A phenylalanine, set on a helix lined with aspartates, marks this site on a flavodoxin-like domain-containing protein from a Clostridiaceae bacterium. The binder was a nanobody of 124 residues. Every complex described here was modeled, and every binding outcome was predicted from those models rather than measured.

Target sequence: MNVKIVYFSKTGHSKKIAEAVGEALSVDVLNIEDKPSLFAVDLLIIVGGIYNGLSAPEVLQFGEKLKPSMTQRAAIITSSAFRKDSQDRLSLTLKSNYIEVMGECIVRGSFAIISMGSPNRKDFDVAIQFTSDIIADIERASPNASGSEA

Starting nanobody: QVQLVESGGGLVQPGGSLRLSCAASGFSLSIGPMGWFRQDPGKEREFVAALRWRDGSTAYADSVKGRFTISRDNAKNTLYLQMNNPKPEDTAVYYCARTFGPLSDPSEEYVQYWGQGTQVTVSS

Modelled complex:
């Protein structure tokens, strides 16, 4: 299965989350600002933050350009320190581009007062498990794509 | 669009029973746990029960163990909370939730989606 992670990070939260998932699952991690080229990806993980209830413009612009030839599926990991908002606009944009959206996971610090600058270990574990669950779902739905028997 | 629609709340006598339902749509239930939280007026929401849809594993708050049972119906994408032997202190608004928090540390911190809530009142 061809899995890629892209991120955009203003404060470093989304970068740290993306890197933790990429290391745990041996998946390439690409910065949206480097304008990565994507082709024939089976699952694209998009990691970004929420600002004023909205995705960063950089993430939305990236999502607007995605097509099924670049990735068949996407999932969203949202880094939010103080707000429990989702990236609804991004999700709708991906769906309108005929990309299957597998889900969205929101991670945040355990210490709302103290941990404002950094994700904690629980945030990493949540993001890793979310991504692993999606991969398992895809493999169940398409056994030939992974080479697994159903 | 994500929807969590609770039903089944109402008035119940102590020692009776009540079953809450939560119909879920717009997201994959096999990715992350679902659960029930409740809130007394003027207090923070508290965890009641959670279920990991993929493997059926569960967790309960100590205050409801042995009395409440969380369950699911895969065919209907519906989560249940069976409330047996309710007590007056179980009176609250009950919320269905989609969370990514681990069952070992079930806090509202990782709740992604909330239902609108359903009132349960246990007569005193």
């Amino acid at each position: 299965m061809n899995v890629k992670i892209v991120y955009f990070s203003k404060t470093g939260h989304s970068k740290k989350i993306a890197e933790a998932v990429g290391e745990a699952l041996s998946v390439d991690v690409l910065n949206i600002e480097d304008k990565p080229s994507l082709f024939a990806v089976d699952l694209l993980i998009i990691v970004g933050g929420i600002y004023n209830g909205l995705s960063a413009p950089e993430v939305l612009q990236f999502g607007e350009k995605l097509k099924p030839s670049m990735t068949q599926r996407a999932a969203i990991i949202t880094s939010s320190a103080f707000r429990k908002d989702s990236q609804d606009r991004l999700s709708l944009t991906l769906k309108s581009n005929y990309i299957e959206v597998m889900g969205e996971c929101i991670v945040r610090g355990s210490f709302a007062i103290i941990s404002m600058g950094s994700p904690n270990r629980k945030d990493f574990d949540v993001a890793i498990q979310f991504t692993s669950d999606i991969i398992a779902d895809i493999e169940r739905a398409s056994p030939n794509a992974s080479g697994s028997e159903a | 669009q994500v929807q969590l629609v609770e039903s089944g709340g109402g008035l119940v006598q102590p020692g009776g029973s009540l079953r809450l339902s939560c119909a879920a749509s717009g997201f994959s239930l096999s990715i992350g746990p679902m659960g029930w939280f409740r809130q007394d007026p003027g207090k923070e929401r508290e965890f009641v029960a959670a279920l990991r849809w993929r493997d059926g594993s569960t967790a309960y708050a100590d205050s409801v163990k042995g009395r409440f049972t969380i369950s699911r119906d895969n065919a209907k994408n519906t989560l249940y909370l069976q409330m047996n032997n309710p007590k007056p202190e179980d009176t609250a608004v009950y919320y269905c939730a989609r969370t990514f928090g681990p069952l070992s540390d079930p806090s509202e911190e990782y709740v992604q989606y909330w239902g609108q809530g359903t009132q349960v009142t246990v007569s005193s």

Numbering runs sequentially along each chain, without an antibody scheme. At the outset, the binder's Ile31 in CDR1 and Phe100 in CDR3 rested against target Phe130. Arg52 and Arg54 in CDR2 formed salt bridges with target Asp133, while Asp105 in CDR3 paired with target Lys122. Each variant was built on the incumbent, the best design so far, and compared with it.

Applied to the starting design, R54K and Y110F strongly disfavored predicted binding. Arg54 had paired with target Asp133 and Asp137, and Tyr110 had hydrogen-bonded to target Asp123. Lysine lacks arginine's broad bonding group and phenylalanine lacks tyrosine's hydroxyl, so either loss could have mattered, but the variant could not be placed reliably.

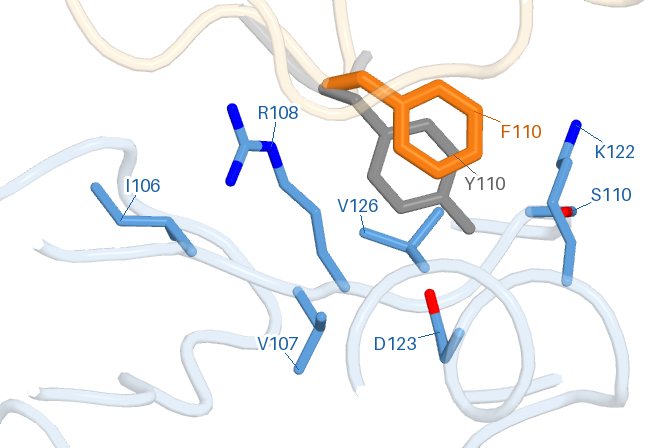
Y110F is overlaid on the earlier pose, with the old side chain gray, the new one orange, and target residues including Lys122, Asp123 and Val126 blue. Here and below, any dashes link polar atoms that lie close in one sampled model; the text counts only contacts that most of the models share.

When the binder carried S30E, I31M and R54F, its predicted affinity fell sharply. Ser30 and Arg54 had both bonded to target Asp137, with Ile31 nestled alongside. Adding an acid and removing a base beside an acidic helix may have been costly, though no dependable pose emerged to show it.

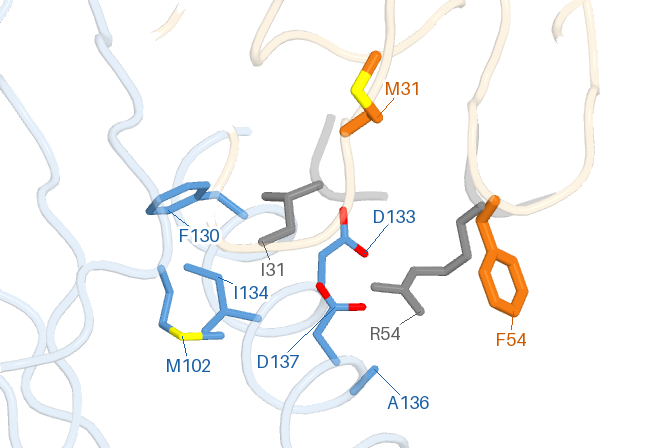
I31M and R54F are overlaid on the earlier pose near target Phe130, Asp133 and Asp137.

For S30N with G101A, the model indicated improved binding, and both replacements were carried forward. Asn30 kept serine's hydrogen bond to target Asp137, while position 101 made no lasting contact before or after. Elsewhere, binder Arg52, Asp105 and Glu109 gained contacts with target Gln129, Lys122 and Arg83, respectively. Alanine might have steadied CDR3, but the two contributions could not be separated.

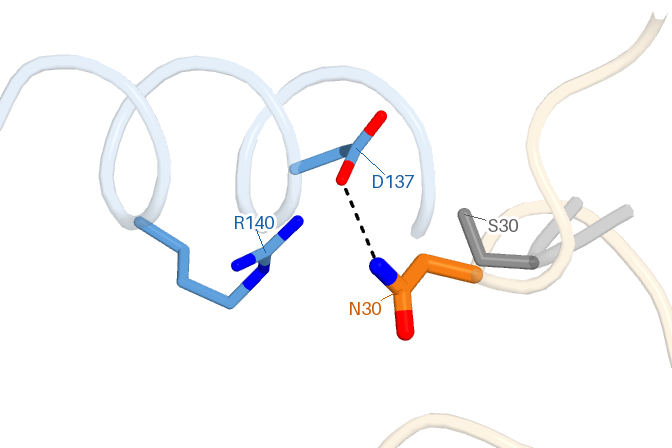
S30N is shown beside target Asp137 and Arg140.

The binder was next changed by I31Y, R54H and Y110K, and severe impairment of predicted binding followed. Ile31 had fitted against target Phe130 and Ile134, Arg54 had paired with target Asp133, and Tyr110 had lain against target Arg83, Lys122 and Val126. The new pose was uncertain, but crowding at 31, a lost salt bridge and a lysine among positive neighbors were all plausible causes.

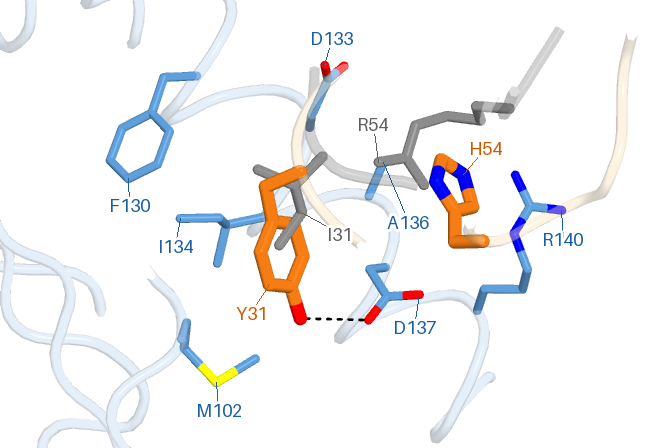
I31Y and R54H are shown with target Phe130, Asp133, Ile134 and Ala136.

The computed effect of S28N, R54Q and F100Y was about neutral, so the incumbent stayed. Asn28 preserved a hydrogen bond to target Asp137. Gln54 bonded to the backbone of target Asp133 in place of the salt bridge, and Tyr100 kept the ring's packing while adding a bond to the backbone of target Glu104. The replacements may each have been tolerated, or gains may have offset losses.

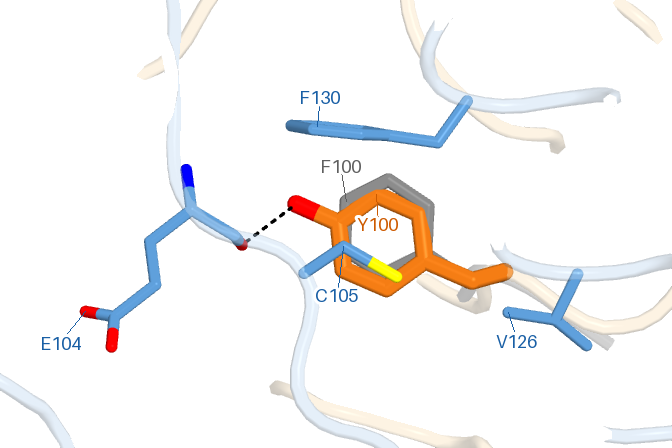
F100Y is shown among target Glu104, Cys105, Val126 and Phe130.

A variant with S107R and Y113H came out behind the incumbent in predicted binding. Position 107 only grazed target Lys122 with either side chain, and position 113 had no stable partner. Binder Glu109 and Tyr110 lost packing against target Arg83, although other contacts formed. Repulsion between the new arginine and target Lys122 was one possible cause.

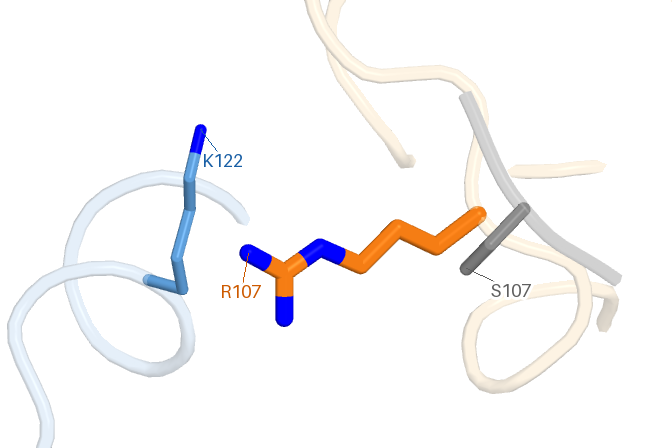
S107R is shown next to target Lys122.

Applied alone, R54M favored predicted binding and entered the incumbent. Arginine had formed a salt bridge with target Asp133 and touched target Ala136, whereas methionine lay against target Ala136 and Asp137. A flexible nonpolar chain apparently suited this patch better, perhaps because binder Arg52 already supplied a countercharge. Even an acidic helix offers carbon surface to cover.

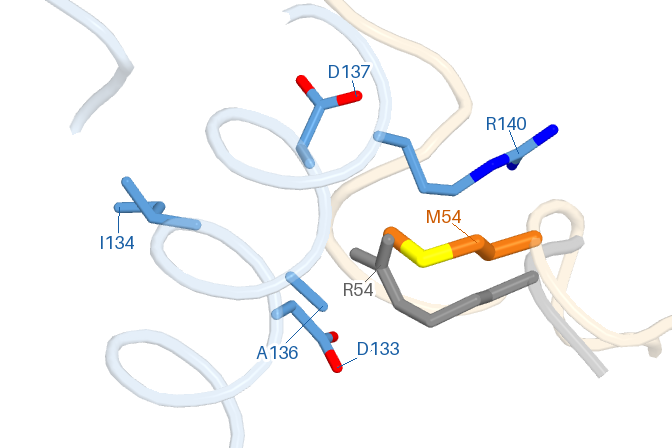
R54M is shown with target Asp133, Ala136, Asp137 and Arg140.

With P33L and P102K, the binder's expected affinity fell. Neither residue at 33 engaged the target steadily. Pro102 had leaned on target Lys122, but the new lysine met target Asp125 instead, and binder Asp105 lost its backbone hydrogen bond and packing with Lys122. Removing prolines may have loosened the loops.

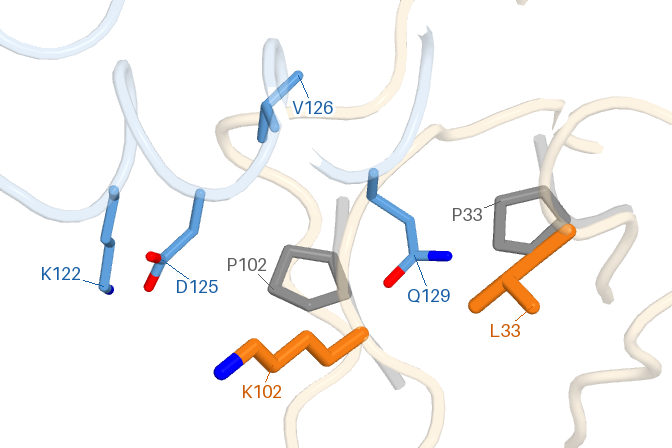
P102K and P33L are shown with target Lys122, Asp125, Val126 and Gln129.

Modeling T99I with P102K gave greatly impaired binding. Thr99 had made no persistent contact, Pro102 had touched target Lys122, and the variant had no trustworthy pose. A second setback involving P102K cast suspicion on it, though isoleucine could also have disturbed the base of CDR3.

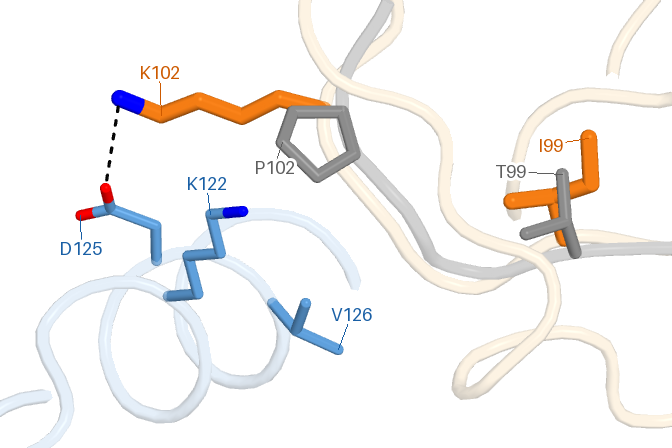
P102K and T99I are shown with target Lys122, Asp125 and Val126.

The replacements I31V, F100W and Y113R came next, bringing a large predicted impairment. Val31 touched the same residues as isoleucine, and position 113 remained unengaged. Trp100 retained target Cys105 and Phe130 while also reaching target Glu104 and Val126. These contacts did not explain the decline: touching more residues need not mean fitting better.

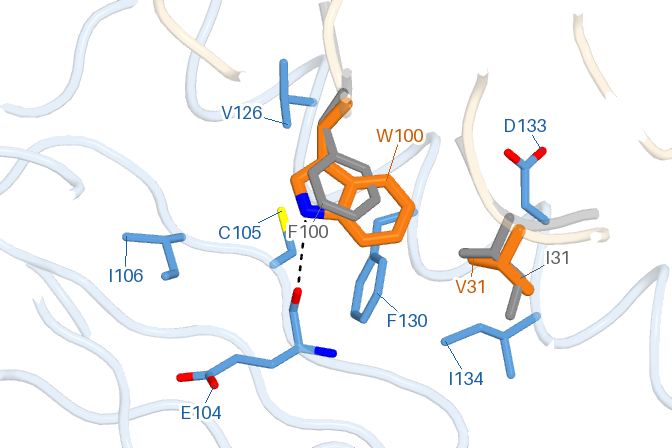
I31V and F100W are shown with target Cys105, Val126, Phe130 and Ile134.

The modeled effect of S107Y alone was strongly detrimental. In this incumbent, Ser107 hydrogen-bonded to target Lys122. Tyrosine merely rested against that lysine, which also lost its packing with binder Pro102 and Asp105 and its backbone hydrogen bond with the latter. The bulky ring probably disrupted a closely fitted polar arrangement.

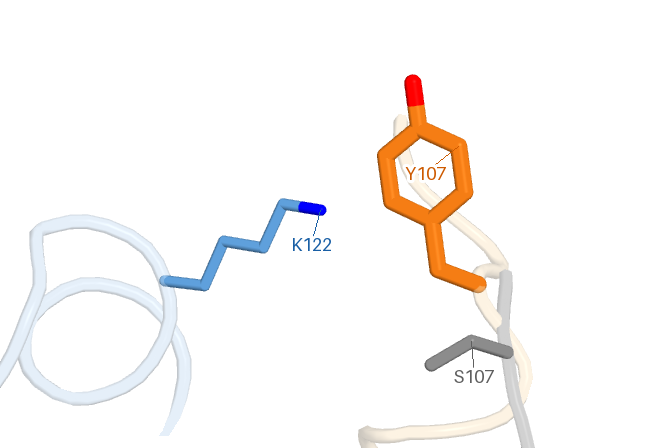
S107Y is shown beside target Lys122.

Tested together, P33L and M54R trailed the incumbent in predicted affinity. Position 33 again had no steady partner. Arg54 recovered its salt bridge to target Asp133, but both it and binder Asn30 lost contact with target Asp137, consistent with the earlier preference for methionine.

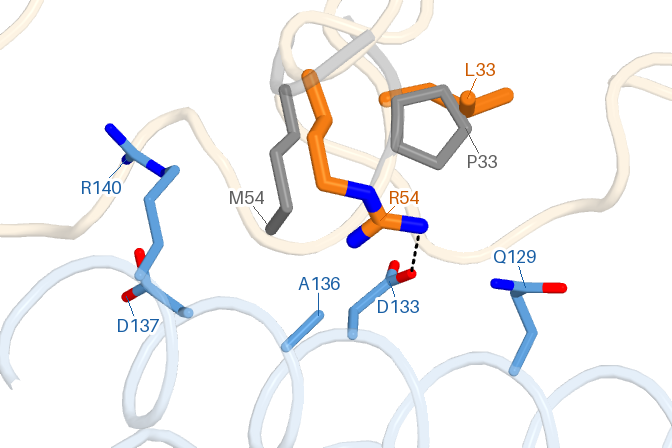
M54R and P33L are shown with target Asp133, Ala136 and Asp137.

Introducing D105S and S107Q disfavored binding in the model. Asp105 had held target Lys122 through a salt bridge, packing and a backbone hydrogen bond, and serine kept none of these. Gln107 only brushed the lysine to which Ser107 had bonded. Releasing that lysine was the likely cost, though neither replacement was isolated.

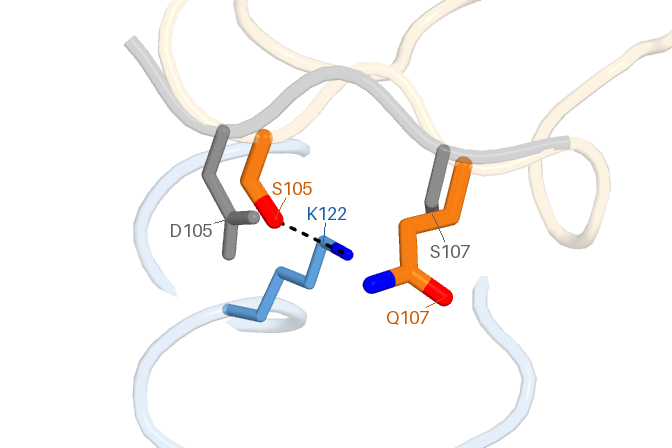
D105S and S107Q are shown around target Lys122.

Once the binder carried S28T, P33L and M34L, its predicted affinity rose, and all three were kept. Thr28 skimmed target Asp137, as serine had, along with target Met102. Positions 33 and 34 made no stable contacts before or after. Elsewhere, binder Met54 reached target Asp133, Tyr110 bonded to target Asn120, and Pro102 shifted from target Lys122 to Asp125, suggesting an indirect adjustment of the loops. P33L had appeared in two losing variants, a reminder that a group's result cannot be assigned to each member.

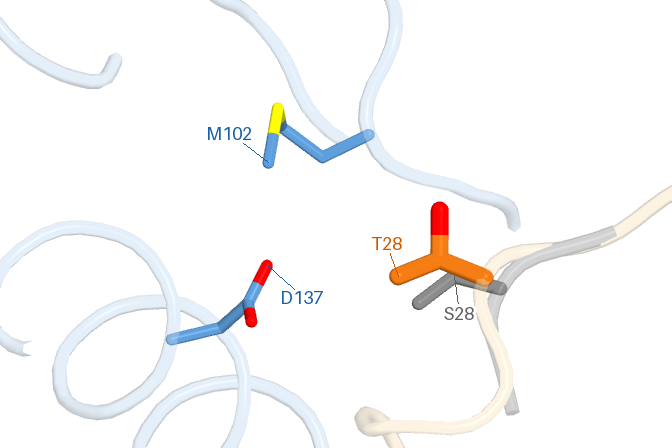
S28T is shown near target Met102 and Asp137.

For M54R, P102K and Y113H, the prediction was impaired binding. Arginine regained the salt bridge with target Asp133 but gave up methionine's contacts with target Asp137 and Arg140. Lys102 scarcely reached target Asp125, where proline had packed, and His113 lost tyrosine's faint contact with target Glu104. Added positive charge again seemed a poor trade for fit.

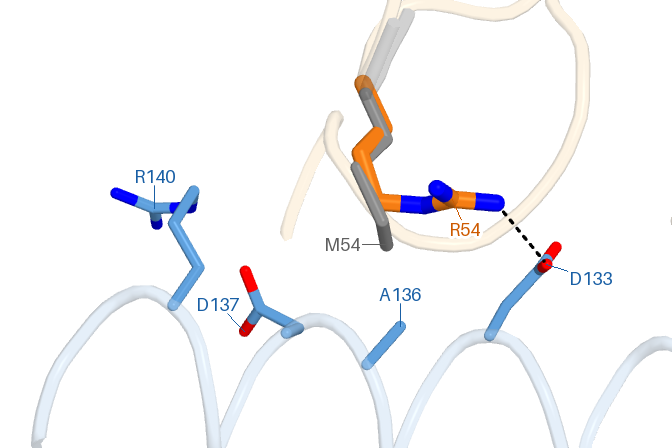
M54R is shown with target Asp133, Ala136, Asp137 and Arg140.

The best design overall therefore carried S28T, S30N, P33L, M34L, R54M and G101A. It was predicted to bind far better than the starting nanobody, with a confidently modeled interface.

Final nanobody: QVQLVESGGGLVQPGGSLRLSCAASGFTLNIGLLGWFRQDPGKEREFVAALRWMDGSTAYADSVKGRFTISRDNAKNTLYLQMNNPKPEDTAVYYCARTFAPLSDPSEEYVQYWGQGTQVTVSS

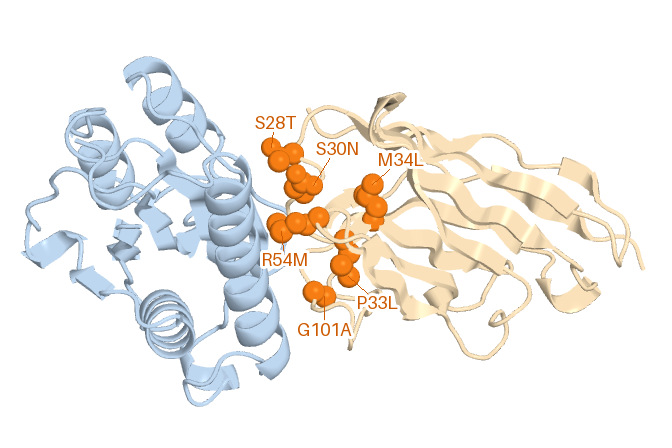
The final complex is shown with the target pale blue, the binder pale orange, and side chains that differ from the start as orange spheres.

Against this target, the predictions favored nonpolar packing bordered by well-placed polar groups. Binder Ile31 and Phe100 covered target Phe130, Asn30 hydrogen-bonded to target Asp137, and Arg52 paired with target Asp133, while position 54 did better with methionine than with arginine. In CDR3, the favored arrangement kept acidic Asp105 and small Ser107 near target Lys122, Pro102 against target Asp125, aromatic Tyr110 across target Arg83 and Val126, and Gln112 bonded to the backbone of the target strand.

The clearest things to avoid were a bulky ring at binder position 107 and the assumption that an acidic surface always rewards more positive charge. Lysine at 102, tryptophan at 100 and replacements of Ile31, Asp105 or Tyr110 appeared only in variants with weaker predicted binding, although always alongside other changes.